The target is the ribonuclease VapC from Actinomycetota.

Target sequence: MDRVASPGRRQLRERSGGHPAGGRAADIGVALLIDTSLLVAFERDDAAVESLGDEERAISVVTVSELLHGVLRVRGPQQMRRRAVVETILAAFDAIPITEPVARIHAEIWARLSARGSVIGNHDLWIAATALSYGFGVATRNARDFERVAGLRVLGFAA

Starting minibinder sequence: MTKEEELEEFRDFLRAMERLLERFMRRNGRFLANSPFRPGTNGPDARERARRRFEPVLDFFDDLFDEFEELLEDEE

Modelled complex:
Amino acid sequence: MDRVASPGRRQLRERSGGHPAGGRAADIGVALLIDTSLLVAFERDDAAVESLGDEERAISVVTVSELLHGVLRVRGPQQMRRRAVVETILAAFDAIPITEPVARIHAEIWARLSARGSVIGNHDLWIAATALSYGFGVATRNARDFERVAGLRVLGFAA
Amino acid sequence: MTKEEELEEFRDFLRAMERLLERFMRRNGRFLANSPFRPGTNGPDARERARRRFEPVLDFFDDLFDEFEELLEDEE
Repeated sequence: MDRVASPGRRQLRERSGGHPAGGRAADIGVALLIDTSLLVAFERDDAAVESLGDEERAISVVTVSELLHGVLRVRGPQQMRRRAVVETILAAFDAIPITEPVARIHAEIWARLSARGSVIGNHDLWIAATALSYGFGVATRNARDFERVAGLRVLGFAA
Repeated sequence: MTKEEELEEFRDFLRAMERLLERFMRRNGRFLANSPFRPGTNGPDARERARRRFEPVLDFFDDLFDEFEELLEDEE
């Protein structure tokens, strides 16, 4: 009797309604991933920093890569200015890694979006998968991109 | 813009970054104390952990200012 012998497999399939294994966000205190677009705004607008409220915050390692790429693609005094901004951000936030559970959720989202002909940027898809895997929301200035991901809580901020 | 004006502008910029870092550290201090992604010792309070992340960045800013000054001098 396969139903009796493997109840967990059936339960997982019947319960995979778009929620990751629950409780992680509440267990670790992190509620929001902040994406690159919002972090750049913090450099220019101190009021944007206050708008996040008191929720615990982190970034993705994908965001680390995006920020450092922005530093390395310019030269001279501008690179030094960007480096100061990026090191400030990297000191202030933990970077959440990409893990196999994140990659499994990434594949599910990717397949679903592809089936609908929807396009989301490659890096945004990884950030969304990370957030879903941990039960986090995403704080961003590009809310329309993230709102294409079912089940993701998105806090949009004006551009 | 003169070199002196560029140096002063860059100094002001770094002081603004220092203030931004202080705001981030105040807001993230409780999170850093309990993060599973950087499991730490059960030791100092959140303010002390934030200070340990803050001070190396200030040292980096000092070094960065010196590098900026040298860059301007070398371009003469």

All structures and outcomes here are computed, not measured, with each effect derived by comparing predicted interfaces.

## Step 1: Phe37 to Leu

Mutating binder Phe37 to Leu leaves the predicted stability of the complex about unchanged. This loop residue originally rests against target Ile28, Ile96, Pro97 and Tyr134. Leucine keeps Ile96 and Tyr134 and reaches Phe136 in place of the others, while binder Ser35 loses its hydrogen bond to target Asp94. The patch appears to accept either hydrophobic side chain. The starting sequence remains the working design.

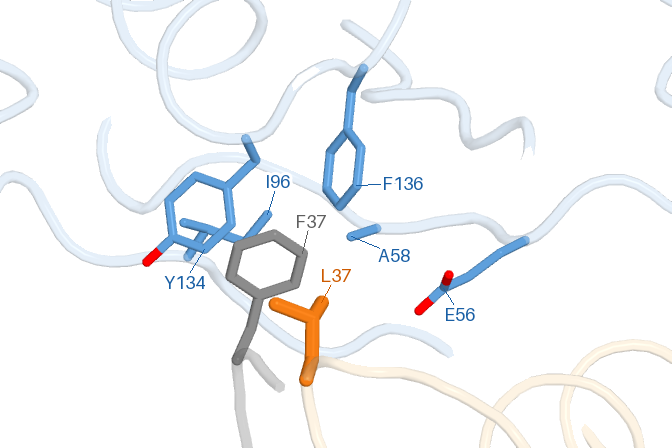
Phe37 to Leu near target Ile96, Tyr134 and Phe136, with the old side chain gray, the new one orange and target residues blue. Each close-up shows one of several predicted models, with close polar atoms joined by dashes; the discussion ignores those that don't recur across predictions.

## Step 2: Phe13 to Val

Phe13 to Val renders the binder far less potent in the prediction. From the first helix, the phenylalanine ring lies against target Arg81, Ala84 and Val85. With valine, the binder cannot be placed reliably. A short, branched side chain probably covers too little of this surface, and it also suits a helix less well. The mutation is dropped.

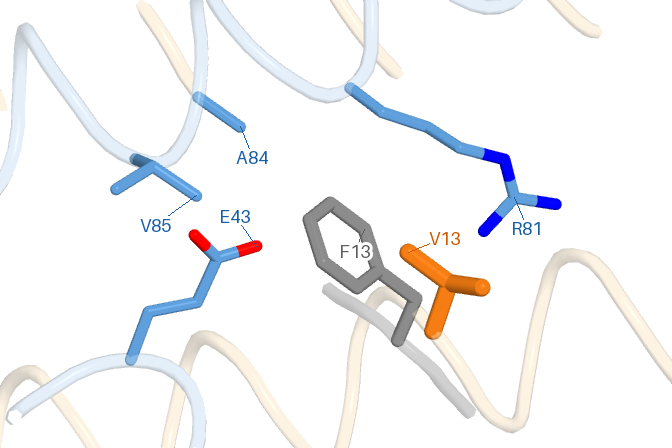
Phe13 to Val, overlaid on the earlier pose, beside target Arg81, Ala84 and Val85.

## Step 3: Asn34 to Trp and Val57 to Trp

The verdict on Asn34 to Trp with Val57 to Trp is greatly reduced predicted binding. Binder Asn34 is a loop residue with no lasting target contact, and Val57, in the second helix, only grazes target Glu87 and Ala91. The variant has no dependable docking position. Tryptophan may be too bulky at either site, but the pair does not show which. Neither is kept.

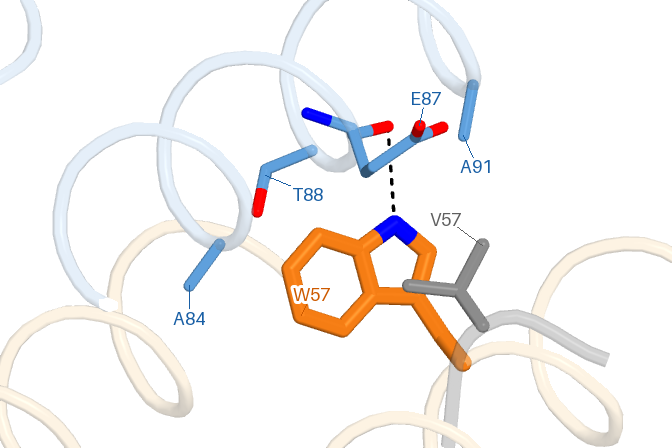
Val57 to Trp beside target Ala84, Glu87, Thr88 and Ala91.

## Step 4: Arg23 to Asp and Leu64 to Phe

Modelled binding, given Arg23 to Asp and Leu64 to Phe, drops sharply. In the binder's first helix, Arg23 forms a salt bridge with target Asp46, and in the second, Leu64 fits against target Met80 and Ala84. Aspartate would turn the attraction into repulsion, and phenylalanine could crowd the helix contact. Either might explain why no clear complex emerges, and both are discarded.

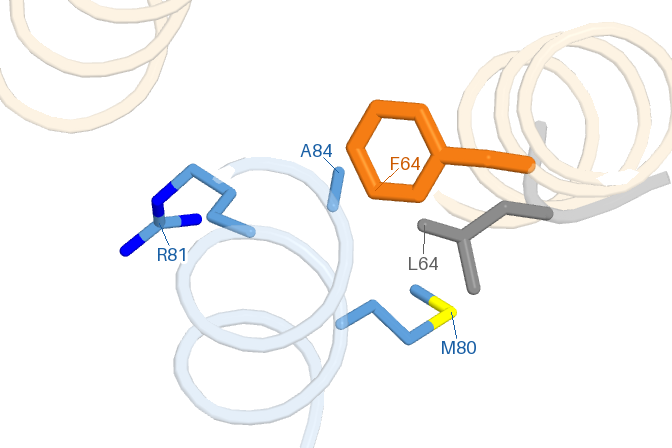
Leu64 to Phe beside target Met80, Arg81 and Ala84.

## Step 5: Phe10 to Val and Arg53 to Ile

Phe10 to Val with Arg53 to Ile is predicted to destabilize the complex severely. Binder Phe10, in the first helix, covers target Met80 and Arg81. Arg53, in the second, hydrogen-bonds to the backbone of target Ala91 and pairs with Asp94. The mutations remove an aromatic ring and a positive charge together, so the uncertain placement that follows cannot be assigned to either. The working design stands.

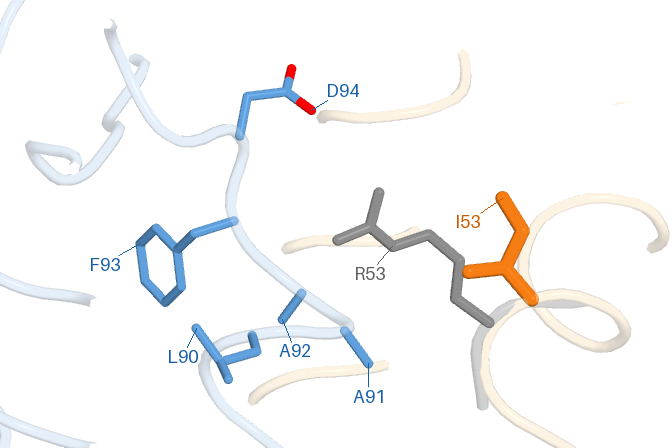
Arg53 to Ile beside target Ala91, Ala92 and Asp94.

## Step 6: Phe37 to Leu and Val57 to Trp

Phe37 to Leu with Val57 to Trp makes the binder much less potent as modelled, leaving its position on the target unresolved. Since Leu37 alone was tolerated in step 1, suspicion falls on Trp57, which was also present in step 3. Valine only brushes target Glu87 and Ala91, but that need not mean there is room for an indole ring. The pair is set aside.

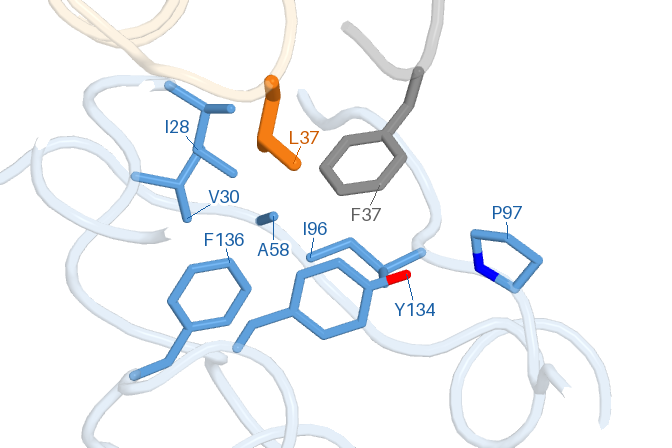
Phe37 to Leu, overlaid on the earlier pose, near target Ile28, Ile96, Pro97 and Tyr134.

## Step 7: Phe10 to Gln and Val57 to Tyr

For Phe10 to Gln with Val57 to Tyr, the verdict is far weaker predicted binding, with no trustworthy arrangement of the chains. Glutamine puts a polar group where the binder's ring covered target Met80 and Arg81. Tyrosine again brings a large ring toward target Glu87 and Ala91. Both changes resemble earlier unfavorable ones, though neither is isolated, and neither is retained.

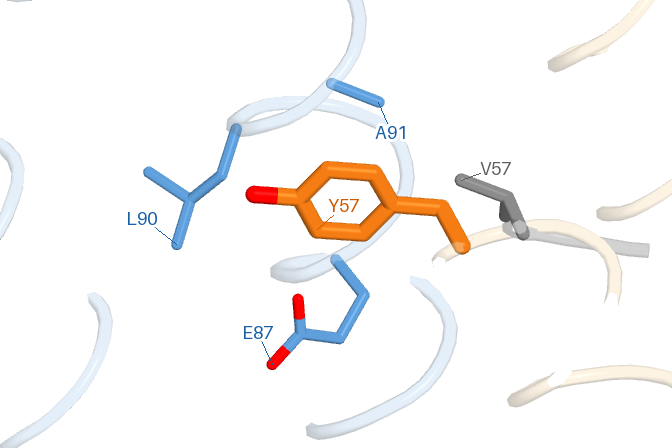
Val57 to Tyr, overlaid on the earlier pose, beside target Glu87, Leu90 and Ala91.

## Step 8: Phe31 to Ser and Phe61 to Leu

With Phe31 to Ser and Phe61 to Leu, expected binding falls steeply. Binder Phe31, late in the first helix, lies across target Glu56, Ala58 and Asp94, while Phe61 in the second helix meets target Ala84. The variant finds no convincing fit. Serine gives up much more nonpolar surface than leucine does, but the loss could come from either site. Both phenylalanines stay.

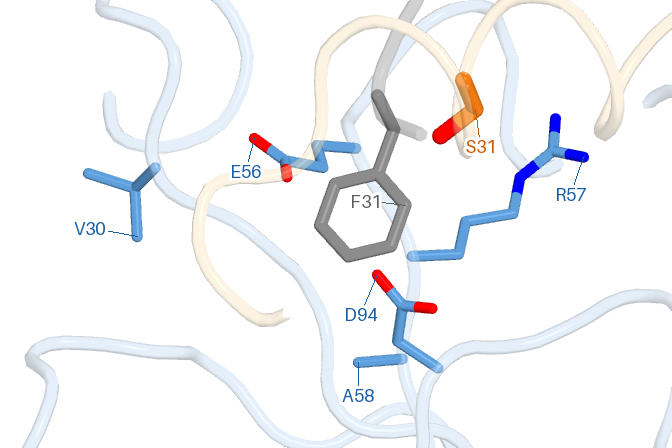
Phe31 to Ser beside target Glu56, Arg57, Ala58 and Asp94.

## Step 9: Met17 to Leu and Arg53 to Lys

Met17 to Leu with Arg53 to Lys leaves the modelled complex about as stable as before. Leu17, in the binder's first helix, keeps methionine's contact with target Val85 and adds Ala84. Lys53 preserves the salt bridge to target Asp94 but not the hydrogen bond to Ala91. Elsewhere, binder Phe10, Phe13 and Leu20 lose touch with target Met80, Ala84 and Thr88, respectively. These conservative swaps seem to rearrange contacts without net gain, and they are not adopted.

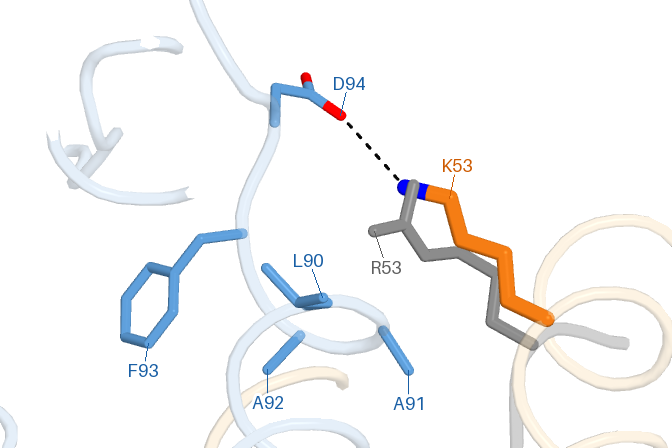
Arg53 to Lys beside target Ala91, Ala92 and Asp94.

## Step 10: Leu14 to Phe and Arg23 to Lys

Leu14 to Phe with Arg23 to Lys renders the binder far less potent by prediction, and its docking becomes uncertain. Binder Leu14, in the first helix, just reaches target Ala84, so a larger ring may disturb the packing nearby. Lysine keeps the charge that paired Arg23 with target Asp46, but it is shorter and offers different hydrogen-bond geometry. Either could matter, and the working design takes neither.

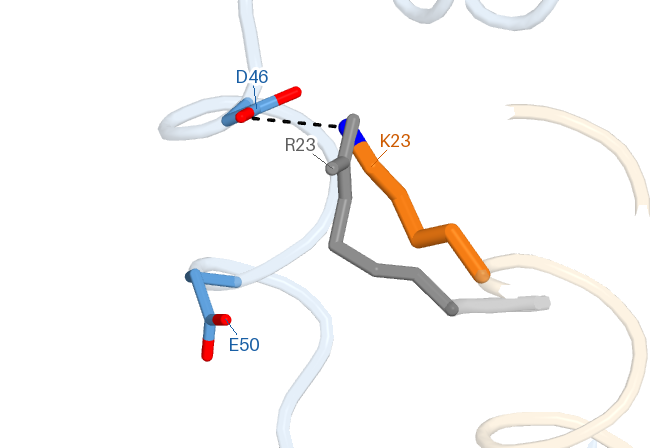
Arg23 to Lys near target Asp46 and Glu50.

## Step 11: Phe68 to Asn and Leu71 to Ala

The computed verdict on Phe68 to Asn with Leu71 to Ala is much poorer binding. Near the end of the binder's second helix, both original residues cover target Pro77 and Met80, and Leu71 also reaches Gly76. The variant has no well-defined bound position. A polar amide and a methyl group probably leave this nonpolar patch poorly covered, although their separate effects are unknown. The pair is dropped.

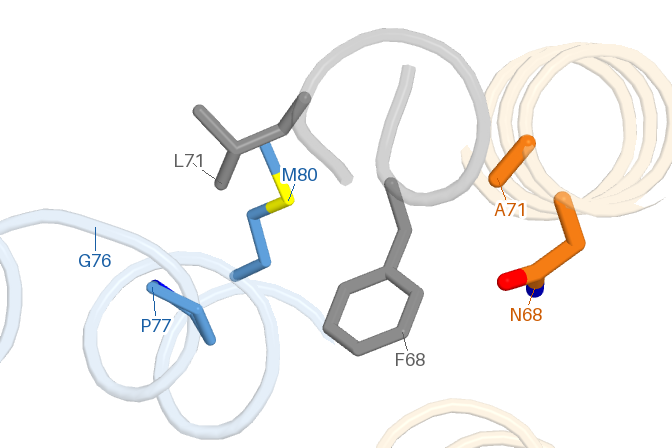
Leu71 to Ala and Phe68 to Asn, overlaid on the earlier pose, beside target Gly76, Pro77 and Met80.

## Step 12: Arg53 to Ser

Predicted binding, given Arg53 to Ser, stays roughly level. The binder loses this residue's salt bridge to target Asp94 and its hydrogen bond to Ala91. Serine makes no steady contact, and the binder shifts on the target. Those polar links therefore appear dispensable, at least when the pose can adjust. This makes Val10 the stronger suspect in step 5, without clearing Ile53. Arginine stays.

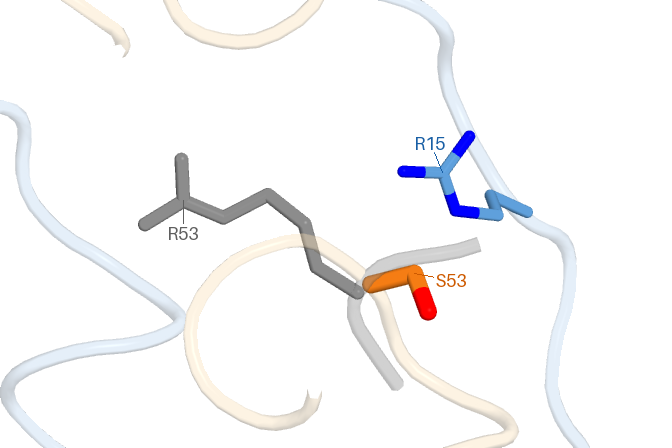
Arg53 to Ser, with the old binder overlaid on the new pose, near target Arg15.

## Step 13: Asn28 to Gly

Asn28 to Gly strongly destabilizes the predicted complex. From the binder's first helix, the asparagine hydrogen-bonds to the backbone of target Ala92 and rests against Phe93. With glycine, the binder no longer settles into a credible position. The cause could be the missing amide, the added flexibility in the helix, or both. The mutation is not kept.

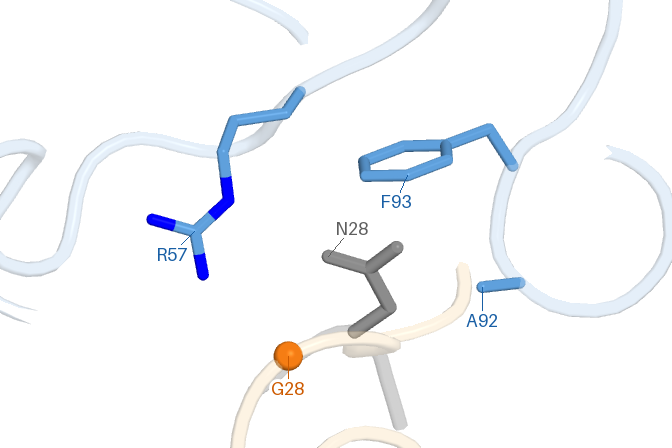
Asn28 to Gly, overlaid on the earlier pose, beside target Arg57, Ala92 and Phe93.

## Step 14: Arg23 to Tyr and Asn28 to Asp

Arg23 to Tyr with Asn28 to Asp leaves the binder far less potent in the model, without a reliable placement. Tyrosine cannot form a salt bridge with target Asp46. Aspartate resembles asparagine in shape, but its charged side chain cannot donate a hydrogen bond to the backbone carbonyl of target Ala92. Both losses are plausible causes, and both mutations are discarded.

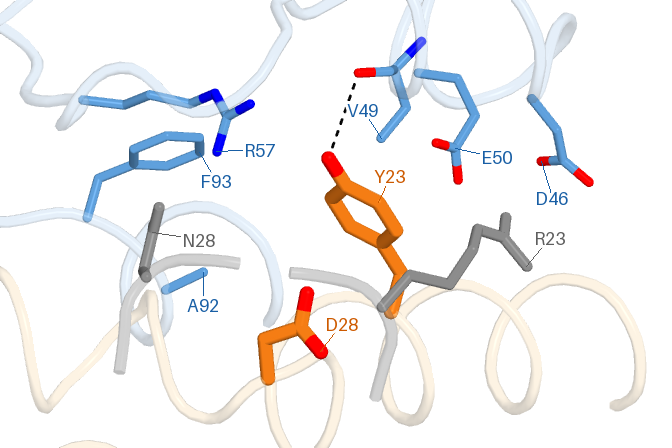
Arg23 to Tyr and Asn28 to Asp near target Asp46, Glu50, Arg57, Ala92 and Phe93.

## Step 15: Asn28 to Ala

The verdict on Asn28 to Ala is a large fall in predicted binding, again with the docking unresolved. Alanine favors helices, so flexibility alone is unlikely to explain step 13. Glycine, aspartate and alanine all lack the amide that links the binder to target Ala92, which suggests that this group helps fix the binder in place. Asn28 remains.

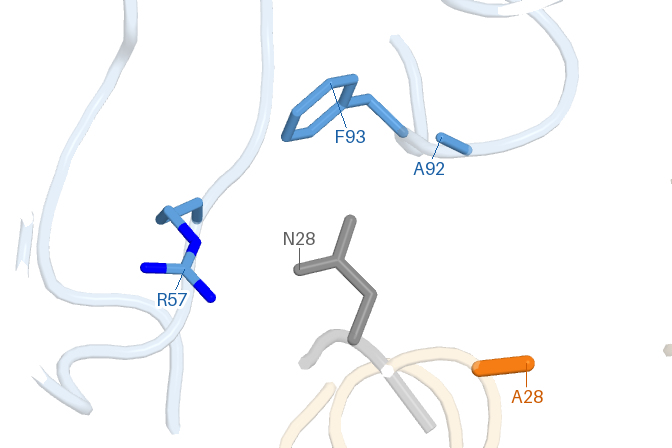
Asn28 to Ala, overlaid on the earlier pose, beside target Arg57, Ala92 and Phe93.

## Step 16: Gly29 to Lys

Modelled binding, given Gly29 to Lys, rises. The glycine, late in the binder's first helix, has no persistent target contact. Lysine lies against target Glu56 and forms a backbone hydrogen bond with it, while binder Arg53 loses its hydrogen bond to target Ala91. A positive side chain suits this acidic neighborhood, and replacing glycine may also steady the helix. The Lys29 variant becomes the working design.

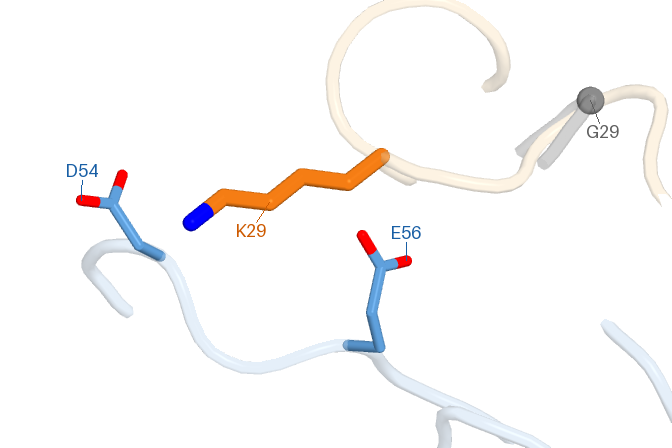
Gly29 to Lys, with the old binder overlaid on the new pose, near target Asp54 and Glu56.

## Step 17: Arg26 to Ala and Gly40 to Asp

Arg26 to Ala with Gly40 to Asp is predicted to stabilize the complex further. Neither binder position, 26 in the first helix or 40 in the loop, holds a target contact before or after. Elsewhere, binder Arg38 trades its salt bridge with target Asp94 for packing against it, and binder Arg53 regains its hydrogen bond to target Ala91. These contacts do not clearly explain the gain, which may come from the binder's own conformation. Both mutations join Lys29 in the working design, with neither credited alone.

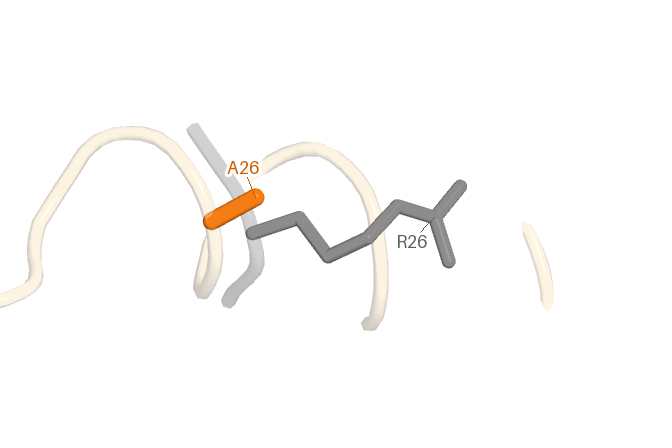
Arg26 to Ala, with no target residue close enough to be drawn.

## Step 18: Leu32 to Tyr

Leu32 to Tyr renders the binder neither more nor less potent in the prediction. At this site near the end of the first helix, neither side chain engages the target steadily. Binder Arg27 loses its hydrogen bond to the backbone of target Gly53, and binder Asn28 and Arg30 lose their packing on target Arg57 and Glu56, respectively. These changes carry no apparent cost, but with no gain either, leucine stays.

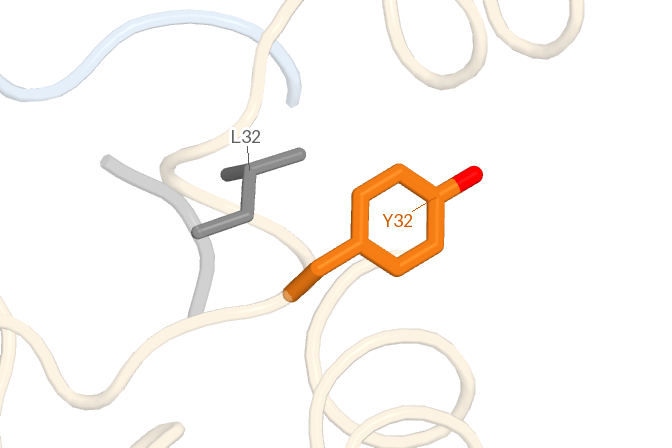
Leu32 to Tyr, with the old binder overlaid on the new pose and no target residue close enough to be drawn.

## Step 19: Phe13 to Ala and Arg23 to Lys

The verdict on Phe13 to Ala with Arg23 to Lys is much weaker predicted binding, and the variant cannot be docked with confidence. Alanine removes the binder's ring from target Arg81, Ala84 and Val85, while lysine replaces an arginine that now pairs with target Asp45. Given step 2, losing the ring could be enough, though lysine may contribute. Neither is carried forward.

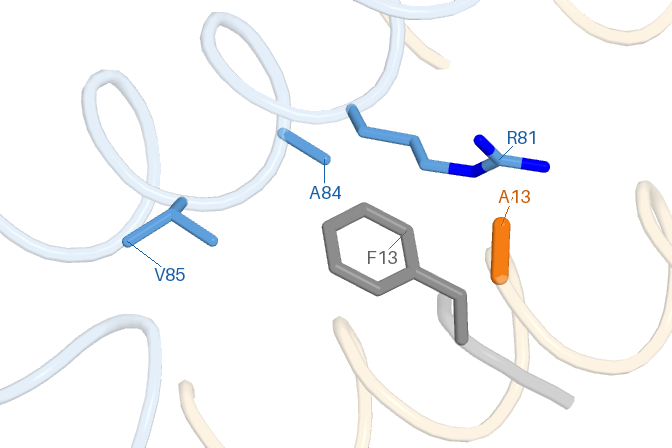
Phe13 to Ala beside target Arg81, Ala84 and Val85.

## What the predictions favor

The best design comes from step 17 and carries Arg26 to Ala, Gly29 to Lys and Gly40 to Asp. Its interface is confidently modelled, and it is predicted to bind far better than the start.

Final sequence: MTKEEELEEFRDFLRAMERLLERFMARNKRFLANSPFRPDTNGPDARERARRRFEPVLDFFDDLFDEFEELLEDEE

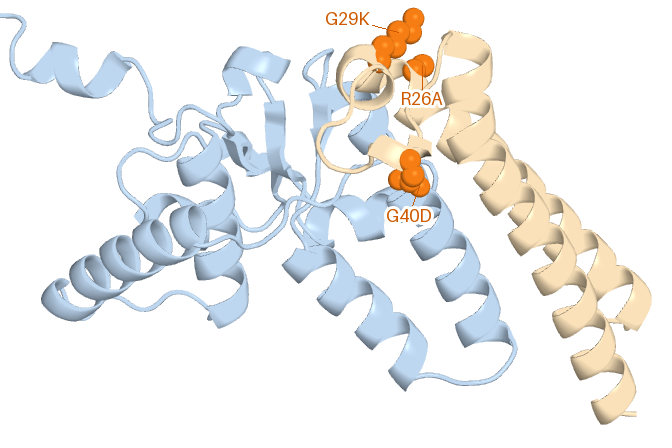
The final complex, with the target pale blue, the binder pale orange and the side chains that differ from the start as orange spheres.

The predictions favor broad hydrophobic coverage of the target from Pro77 to Phe93. Binder Phe10, Phe13, Met17, Leu20, Leu21, Phe24 and Met25 supply it from the first helix, and Phe60, Phe61, Leu64, Phe68 and Leu71 from the second. The case for a large ring is clearest at position 13. Evidence for positions 10, 31, 61, 64, 68 and 71 comes only from paired mutations. In the loop, position 37 accepts phenylalanine or leucine against target Ile96 and Tyr134.

Among the binder's polar residues, the predictions favor asparagine at 28, which in the final model hydrogen-bonds to the backbones of target Arg57 and Ala92. Arginine at 23, facing target Asp45 or Asp46, is the safer choice, though it was never changed alone. Position 53 is more forgiving despite its salt bridge.

Lysine is favored over glycine at binder position 29, along with the Ala26 and Asp40 pair. In the final model, binder Arg30 and Phe31 hold target Glu56 in place of Lys29, so all three mutations may help by shaping the binder. The changes to avoid are shrinking the interface's hydrophobic side chains to small or polar ones, removing the Asn28 amide and, probably, placing a bulky aromatic at position 57.